# Designing a minibinder for a Ktedonobacter response regulator receiver

The target is a response regulator receiver protein from Ktedonobacter, or possibly one domain of it. Its site combines hydrophobic strand and helix residues with charged helix positions and polar loops.

Target sequence: MENVMVPQRKPTSTRFLLIVGENEATWKVLQKAIKQEARYLTLVAKTSEEAIHFARNIQPSLVLIQYHLPDLNGMEVYHRLKAIAPERTLPAIVIMKEGEQVSHEPFPELHMLEEPYSLDILLQLLKYLSMG

Starting binder, a helical minibinder of 85 residues: MSPEEEEEKIVEKLYKLLRKYFKIQKKILKDFEKEIEKLEKKGAGFDEIEKQFKKTMGKLAKLNKRTEKLSDKLIKKLEKLQEKL

Here is the predicted structure of the unmutated complex.
């Protein structure tokens, strides 16, 4: 339980994509394509706790979150990640299963992507977000 | 070694660093939970529990500062390398 306020670190010019999801091996295979197409250096966190730890130290430019995680759902993870630096916009992609209904607030920086999706669609979305 | 290979090595070092310190953080929290359980079984008062909580928060703060310092060093290396790319 982390209720102590953590001092805000300086932003970095390095563009990190933080992926939060159980299937680390799949995302690691895609790291090179993501770097080439969208210019992100990618780190993969297996759980929400690991993701929060990473985010405190690398200050990601974009997060990609699987909705179903072993400890929290992906929307809860997004809210905790956003709370680390609440004054900054944190663009996010939340990956959901087809037909899954999720209530969320209408954040313009939050994008929902239903499975199944093609790699090409994912890379196009990442590239689009890297421009903004 | 190519600049791209060097970049990958630095990212791998950063990844290993962050995971190492995450494990240490989890151990500190797990040890705290065990200590609180022992204190509660003994009927310890709020002051003893608060003292243990403050001790644990101190350990976490120290760990966070060290993690930040080491990760910042690697991120600065990435920034300098990317200026050449």
């Amino acid at each position: 339980m982390e209720n102590v306020m953590v001092p805000q670190r300086k932003p970095t010019s390095t563009r990190f994509l933080l992926i939060v999801g159980e299937n680390e091996a799949t995302w690691k295979v895609l790291q090179k394509a993501i770097k080439q197409e969208a210019r992100y250096l990618t780190l993969v966190a297996k759980t929400s706790e690991e993701a929060i730890h990473f985010a405190r130290n690398i200050q990601p430019s974009l997060v990609l979150i699987q909705y179903h995680l072993p400890d929290l759902n992906g929307m809860e993870v997004y809210h905790r990640l956003k709370a680390i630096a609440p004054e900054r916009t944190l663009p996010a992609i939340v990956i959901m299963k087809e037909g899954e209904q999720v209530s969320h607030e209408p954040f313009p920086e939050l994008h929902m992507l239903e499975e199944p999706y093609s790699l090409d669609i994912l890379l196009q979305l990442l590239k689009y977000l890297s421009m903004g | 070694m190519s600049p791209e290979e060097e970049e990958e090595k630095i990212v791998e070092k950063l990844y290993k660093l962050l995971r190492k310190y995450f494990k240490i953080q989890k151990k500190i929290l797990k040890d705290f939970e065990k200590e609180i359980e022992k204190l509660e079984k003994k009927g310890a008062g709020f002051d003893e529990i608060e003292k243990q909580f403050k001790k644990t928060m101190g350990k976490l703060a120290k760990l966070n500062k060290r993690t930040e310092k080491l990760s910042d060093k690697l991120i600065k290396k990435l920034e300098k390398l990317q200026e050449k790319l």

Every structure and outcome here is computed, and nothing is measured in a laboratory. Each variant is made from, and compared with, the template, meaning the best design so far. Mutated residues belong to the binder, and the partners they touch belong to the target.

## 1. Position 15

Problem: On the binder's first helix, Tyr15 hydrogen-bonds to target Glu24 and the Val44 backbone, and touches Lys28, Leu43, Val44 and Phe54. What does glutamine in place of Tyr15 do?

Solution: It is predicted to boost binding, and Gln15 joins the template. Glutamine keeps the backbone bond and the Lys28 and Val44 contacts, while binder Leu14 reaches Leu43 and binder Glu8 pairs with Lys35. Making that bond with less bulk may let the helix settle better.

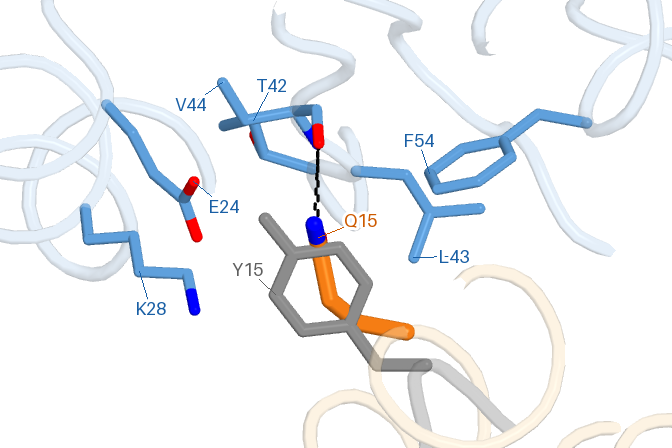
Glutamine (orange) in place of Tyr15 (gray), with target residues including Lys28 and Val44 in blue. Here and below, any dashes link polar atoms that lie close in one sampled model; the text counts only contacts that most of the models share.

## 2. Positions 56 and 82

Problem: On the second helix, Thr56 has no lasting partner and Gln82 hydrogen-bonds to target Thr14. How does a variant with histidine in place of Thr56 and valine in place of Gln82 fare?

Solution: The pair is predicted to diminish binding sharply. Neither new residue holds a target contact. The lost Thr14 bond is a plausible cause, though neither mutation is tested alone.

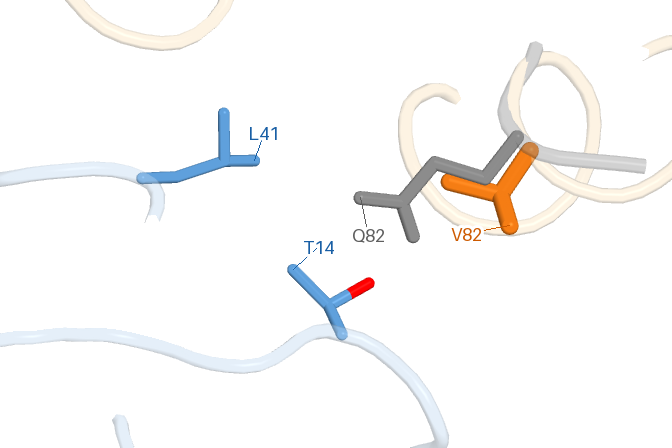
Valine in place of Gln82, with target Thr14 and Leu41.

## 3. Position 18

Problem: Leu18 rests against target Phe54 and Asn57, and its backbone bonds to His53. What follows from methionine in place of Leu18?

Solution: Predicted binding diminishes greatly. Methionine keeps those partners and adds Leu43 and Ile58, but binder Leu14 and Gln15 lose their packing against Leu43 and Val44, respectively. The longer chain may crowd its neighbors.

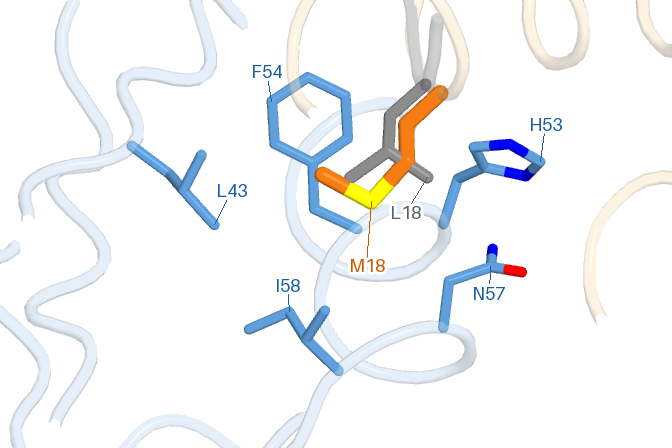
Methionine in place of Leu18, with target Leu43, Phe54 and Ile58.

## 4. Position 15

Problem: Gln15 touches target Lys28 and Val44 and bonds to the Val44 backbone. What about valine in place of Gln15?

Solution: This mutation is predicted to diminish binding. Valine meets Leu43 and Phe54 instead, and its inability to donate a side-chain hydrogen bond probably matters.

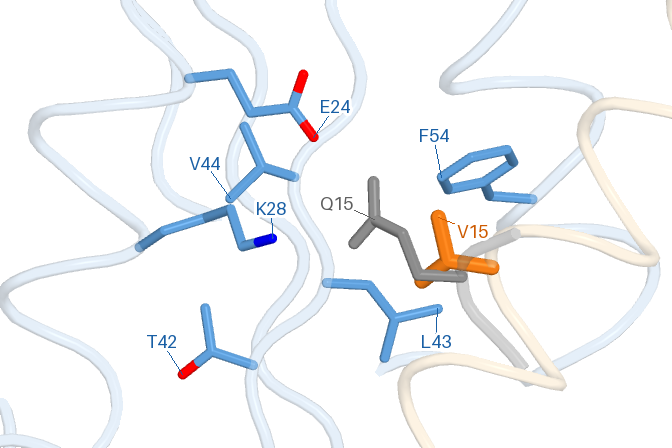
Valine in place of Gln15, with target Leu43, Val44 and Phe54.

## 5. Position 7

Problem: Early in the first helix, Glu7 forms a salt bridge with target Lys35 and touches Leu41. What happens with methionine in place of Glu7?

Solution: The prediction is strongly diminished binding. Methionine retains Leu41 but cannot pair with Lys35, suggesting that the negative charge is important.

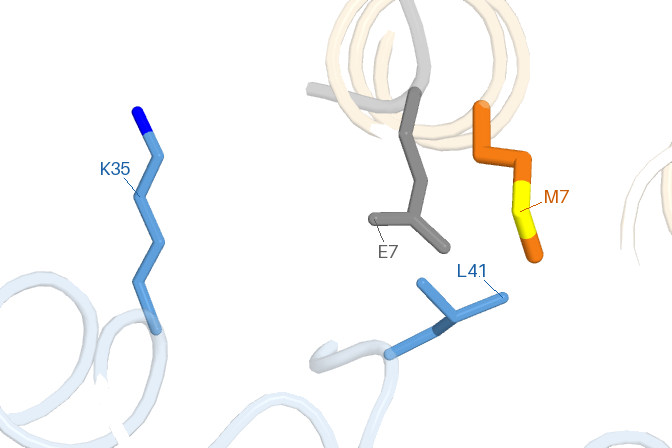
Methionine in place of Glu7, with target Lys35 and Leu41.

## 6. Position 15

Problem: Gln15 lies against target Lys28 and offers its amide to the Val44 backbone. How does methionine in place of Gln15 compare?

Solution: It is predicted to diminish binding severely. Methionine touches Leu43 and Val44 without the hydrogen bond, so similar length apparently cannot substitute for a polar tip.

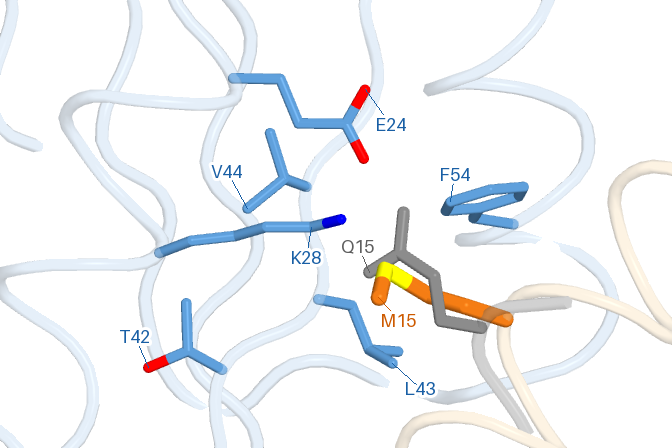
Methionine in place of Gln15, with target Lys28, Leu43 and Val44.

## 7. Positions 14 and 78

Problem: Leu14 contacts target Phe16, Leu43 and Ile58, while Leu78, on the second helix, contacts Phe16 and Leu41. What comes of phenylalanine in place of Leu14 and glutamine in place of Leu78?

Solution: Together they are predicted to diminish binding greatly. The binder cannot be placed reliably, leaving its contacts unknown. Added bulk, added polarity or both may disrupt this hydrophobic patch.

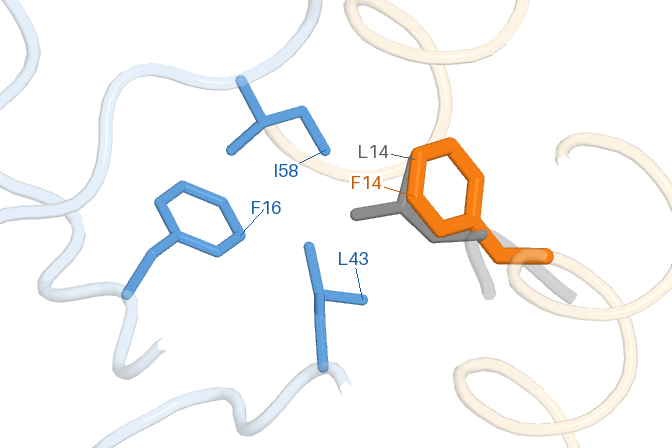
Phenylalanine in place of Leu14, with target Phe16, Leu43 and Ile58.

## 8. Position 22

Problem: Phe22 lies across Glu49, Glu50 and His53 on a target helix. What does asparagine in place of Phe22 do?

Solution: Modelled binding diminishes. Asparagine reaches only His53, probably because it is too small to cover the same surface.

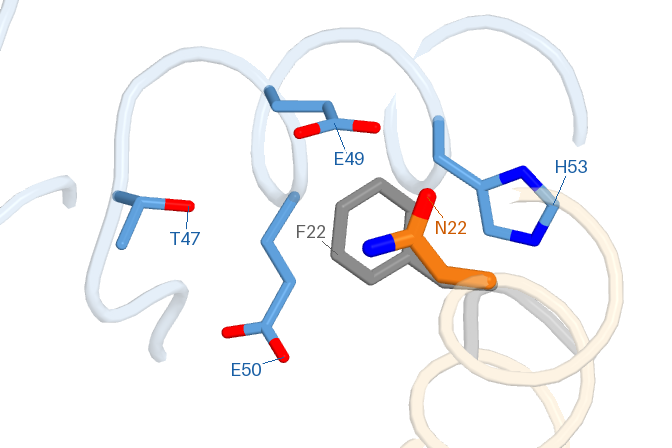
Asparagine in place of Phe22, with target Glu49, Glu50 and His53.

## 9. Position 19

Problem: Arg19 forms salt bridges with target Glu24 and Glu50 and bonds to the Val44 backbone, close to the positive Lys28 and Lys46. What about tryptophan in place of Arg19?

Solution: The exchange is predicted to diminish binding sharply. Tryptophan hydrogen-bonds to Glu50 and the Val44 backbone and touches Lys46 and Phe54. These contacts seemingly cannot repay the loss of the salt bridges.

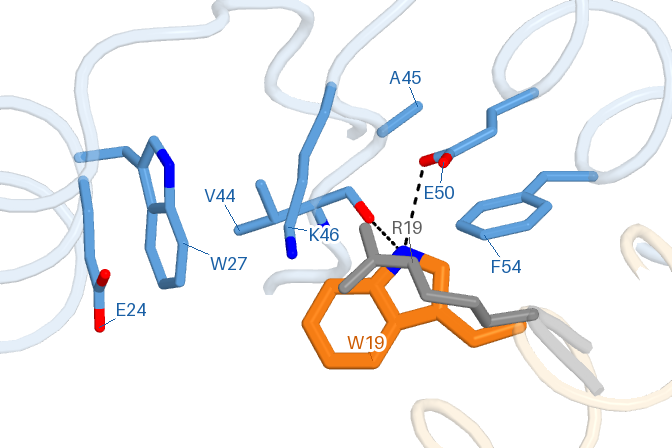
Tryptophan in place of Arg19, with target Glu24, Val44 and Glu50.

## 10. Positions 26 and 64

Problem: Lys26 forms a salt bridge with target Glu49, while Asn64, on the second helix, has no lasting partner. What follows from methionine in place of Lys26 and glutamine in place of Asn64?

Solution: The pair is predicted to boost binding, and both mutations enter the template. Met26 only grazes Glu49, while Gln64 hydrogen-bonds to Asn57. Glutamine's extra reach may help, but the credit cannot be assigned to either mutation.

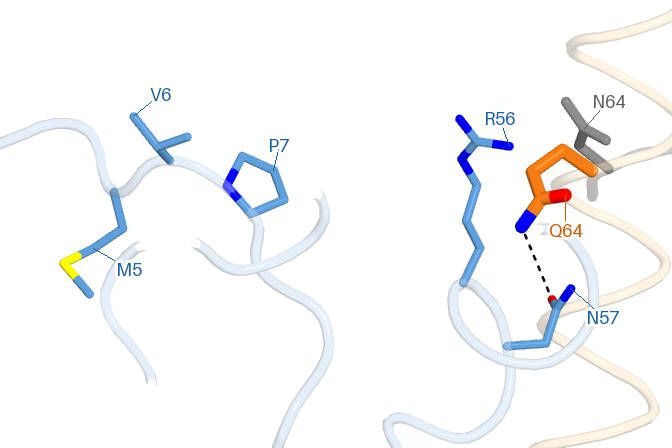
Glutamine in place of Asn64, with target Arg56 and Asn57.

## 11. Positions 57 and 79

Problem: Binder Met57 makes no persistent contact, and Glu79 hydrogen-bonds to Thr12 in a target loop. What happens with tyrosine in place of Met57 and aspartate in place of Glu79?

Solution: Predicted binding is essentially unchanged, and the template stays. Tyr57 finds no steady partner. Asp79 bonds to Thr12, Ser13 and Thr14, but binder Gln82 loses Thr14, so gains and losses may cancel.

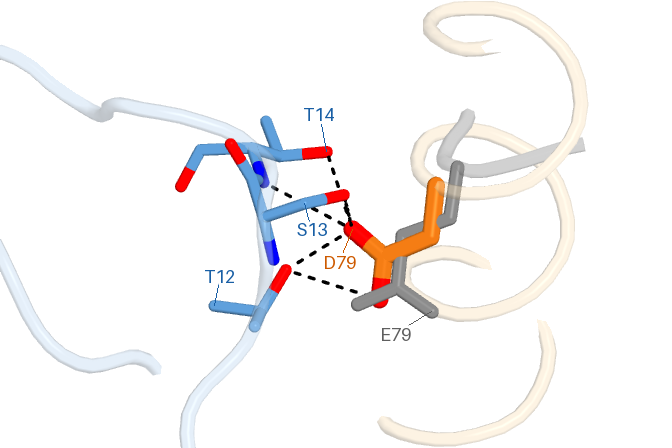
Aspartate in place of Glu79, with target Thr12, Ser13 and Thr14.

## 12. Positions 18 and 22

Problem: Leu18 now touches target Phe54, Asn57 and Ile58, and Phe22 covers Glu49, Glu50 and His53. How do lysine in place of Leu18 and tryptophan in place of Phe22 fare?

Solution: They are predicted to diminish binding greatly. The binder sits differently, with Lys18 pairing with Glu49 and Trp22 hydrogen-bonding to it. A charge may be unwelcome in leucine's hydrophobic seat, although the larger ring could also contribute.

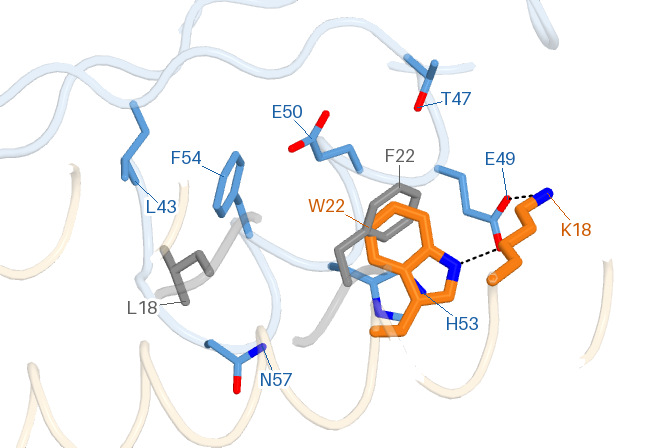
Lysine in place of Leu18 and tryptophan in place of Phe22, with target Glu49, His53 and Phe54.

## 13. Positions 19 and 22

Problem: Arg19 pairs with target Glu24 and Glu50, and Phe22 rests on Glu49, Glu50 and His53. What comes of lysine in place of Arg19 and glycine in place of Phe22?

Solution: Computed binding diminishes steeply. Lysine keeps only the Glu24 salt bridge, and glycine only a backbone bond to His53. Losing the ring is a likely cause, and glycine may also loosen the helix, but this variant cannot separate the mutations.

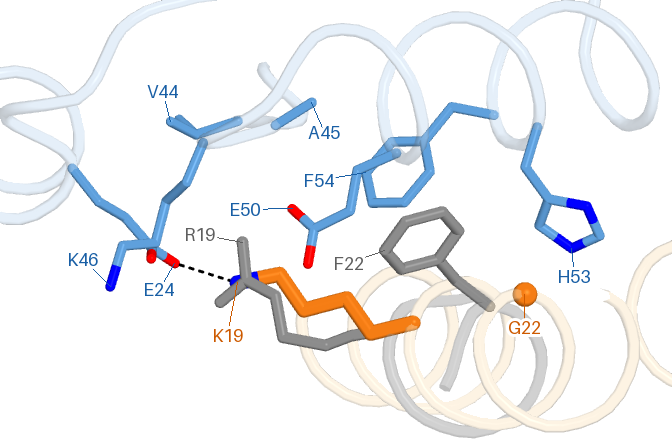
Lysine in place of Arg19 and glycine in place of Phe22, with target Glu24, Glu50 and His53.

## 14. Position 22

Problem: Phe22 touches target His53 and the acidic Glu49 and Glu50. What does arginine in place of Phe22 do?

Solution: It is predicted to diminish binding strongly. Arginine touches the same residues and adds a salt bridge to Glu49, so contacts alone do not explain the result. The surface may prefer a flat, uncharged ring.

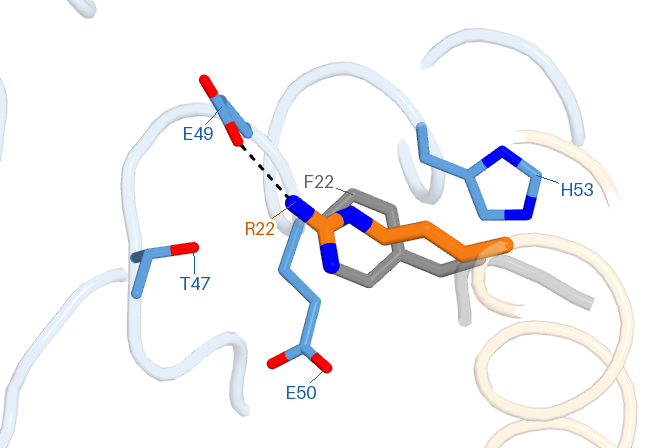
Arginine in place of Phe22, with target Glu49, Glu50 and His53.

## 15. Positions 7 and 71

Problem: Glu7 engages target Lys35 and Leu41, while Ser71, on the second helix, just brushes Arg9 and Asn57. What about methionine in place of Glu7 and aspartate in place of Ser71?

Solution: Greatly diminished binding is predicted, and no dependable arrangement of the complex emerges. Met7 is already unfavorable alone, so the effect of Asp71 remains unclear.

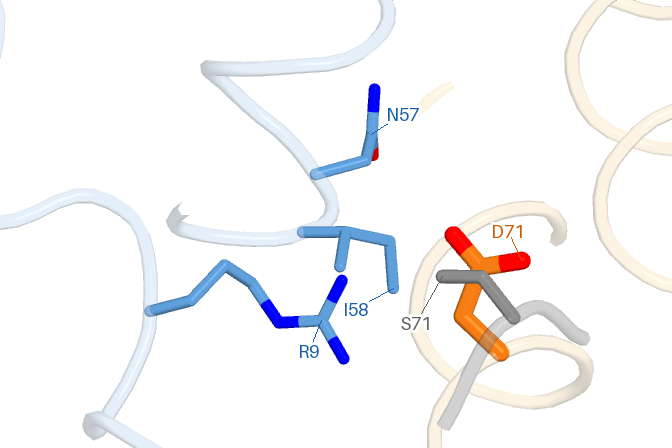
Aspartate in place of Ser71, with target Arg9, Asn57 and Ile58.

## 16. Positions 21 and 22

Problem: Tyr21 skims target His53, while Phe22 covers Glu49, Glu50 and His53. What follows from methionine in place of Tyr21 and arginine in place of Phe22?

Solution: This variant is predicted to diminish binding severely. Met21 hardly meets His53, and Arg22 again pairs with Glu49. Arginine's result alone suggests that it accounts for much of the loss.

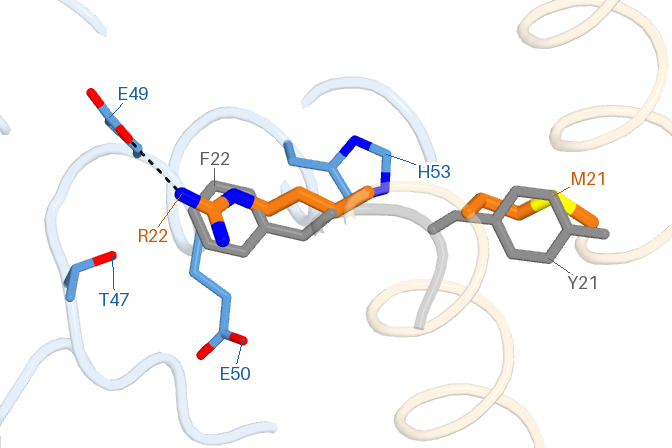
Methionine in place of Tyr21 and arginine in place of Phe22, with target Glu49 and His53.

## 17. Positions 8 and 19

Problem: Glu8 forms a salt bridge with target Lys35, as Arg19 does with Glu24 and Glu50. How do aspartate in place of Glu8 and lysine in place of Arg19 compare?

Solution: Predicted binding holds about level, and the template stays. All these salt bridges survive, suggesting that charge matters more than exact shape here. Tolerance of lysine also points toward glycine as the main trouble in variant 13.

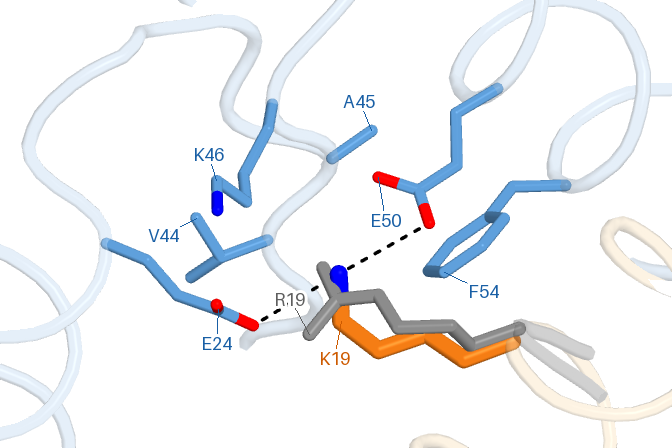
Lysine in place of Arg19, with target Glu24, Glu50 and Phe54.

## What the target asks of a binder

The best design is variant 10, with glutamine in place of Tyr15, methionine in place of Lys26 and glutamine in place of Asn64. Together these are predicted to boost binding greatly over the start, and the interface is modelled with confidence.

Final binder: MSPEEEEEKIVEKLQKLLRKYFKIQMKILKDFEKEIEKLEKKGAGFDEIEKQFKKTMGKLAKLQKRTEKLSDKLIKKLEKLQEKL

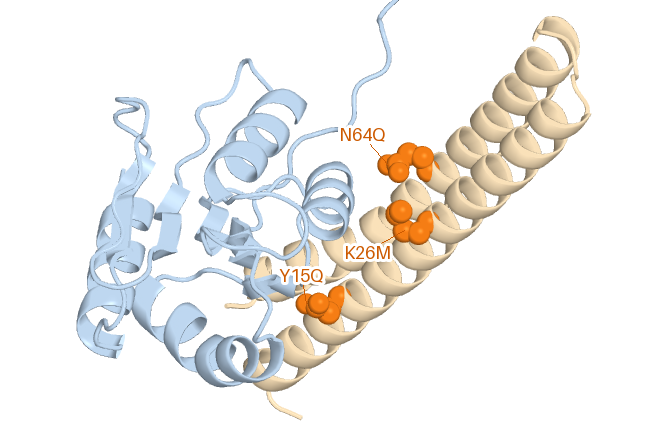
The final complex, with the target pale blue, the binder pale orange and side chains that differ from the start as orange spheres.

The predictions favor a hydrophobic center, with binder Val11, Leu14, Leu18, Ile75 and Leu78 covering target Phe16, Leu41, Leu43, Phe54 and Ile58. Around it, they favor acids at positions 7 and 8 for Lys35, glutamine at 15 for the Val44 backbone, a positive side chain at 19 for Glu24 and Glu50, and phenylalanine at 22 against His53. They also favor Met26 and Gln64 as a pair, and keeping polar residues at 79 and 82 beside the target's Thr12 to Thr14 loop.

They disfavor removing the charge at 7 or 19, nonpolar side chains at 15, methionine at 18, and small or positive residues at 22. Extra contacts alone are no assurance of better predicted binding.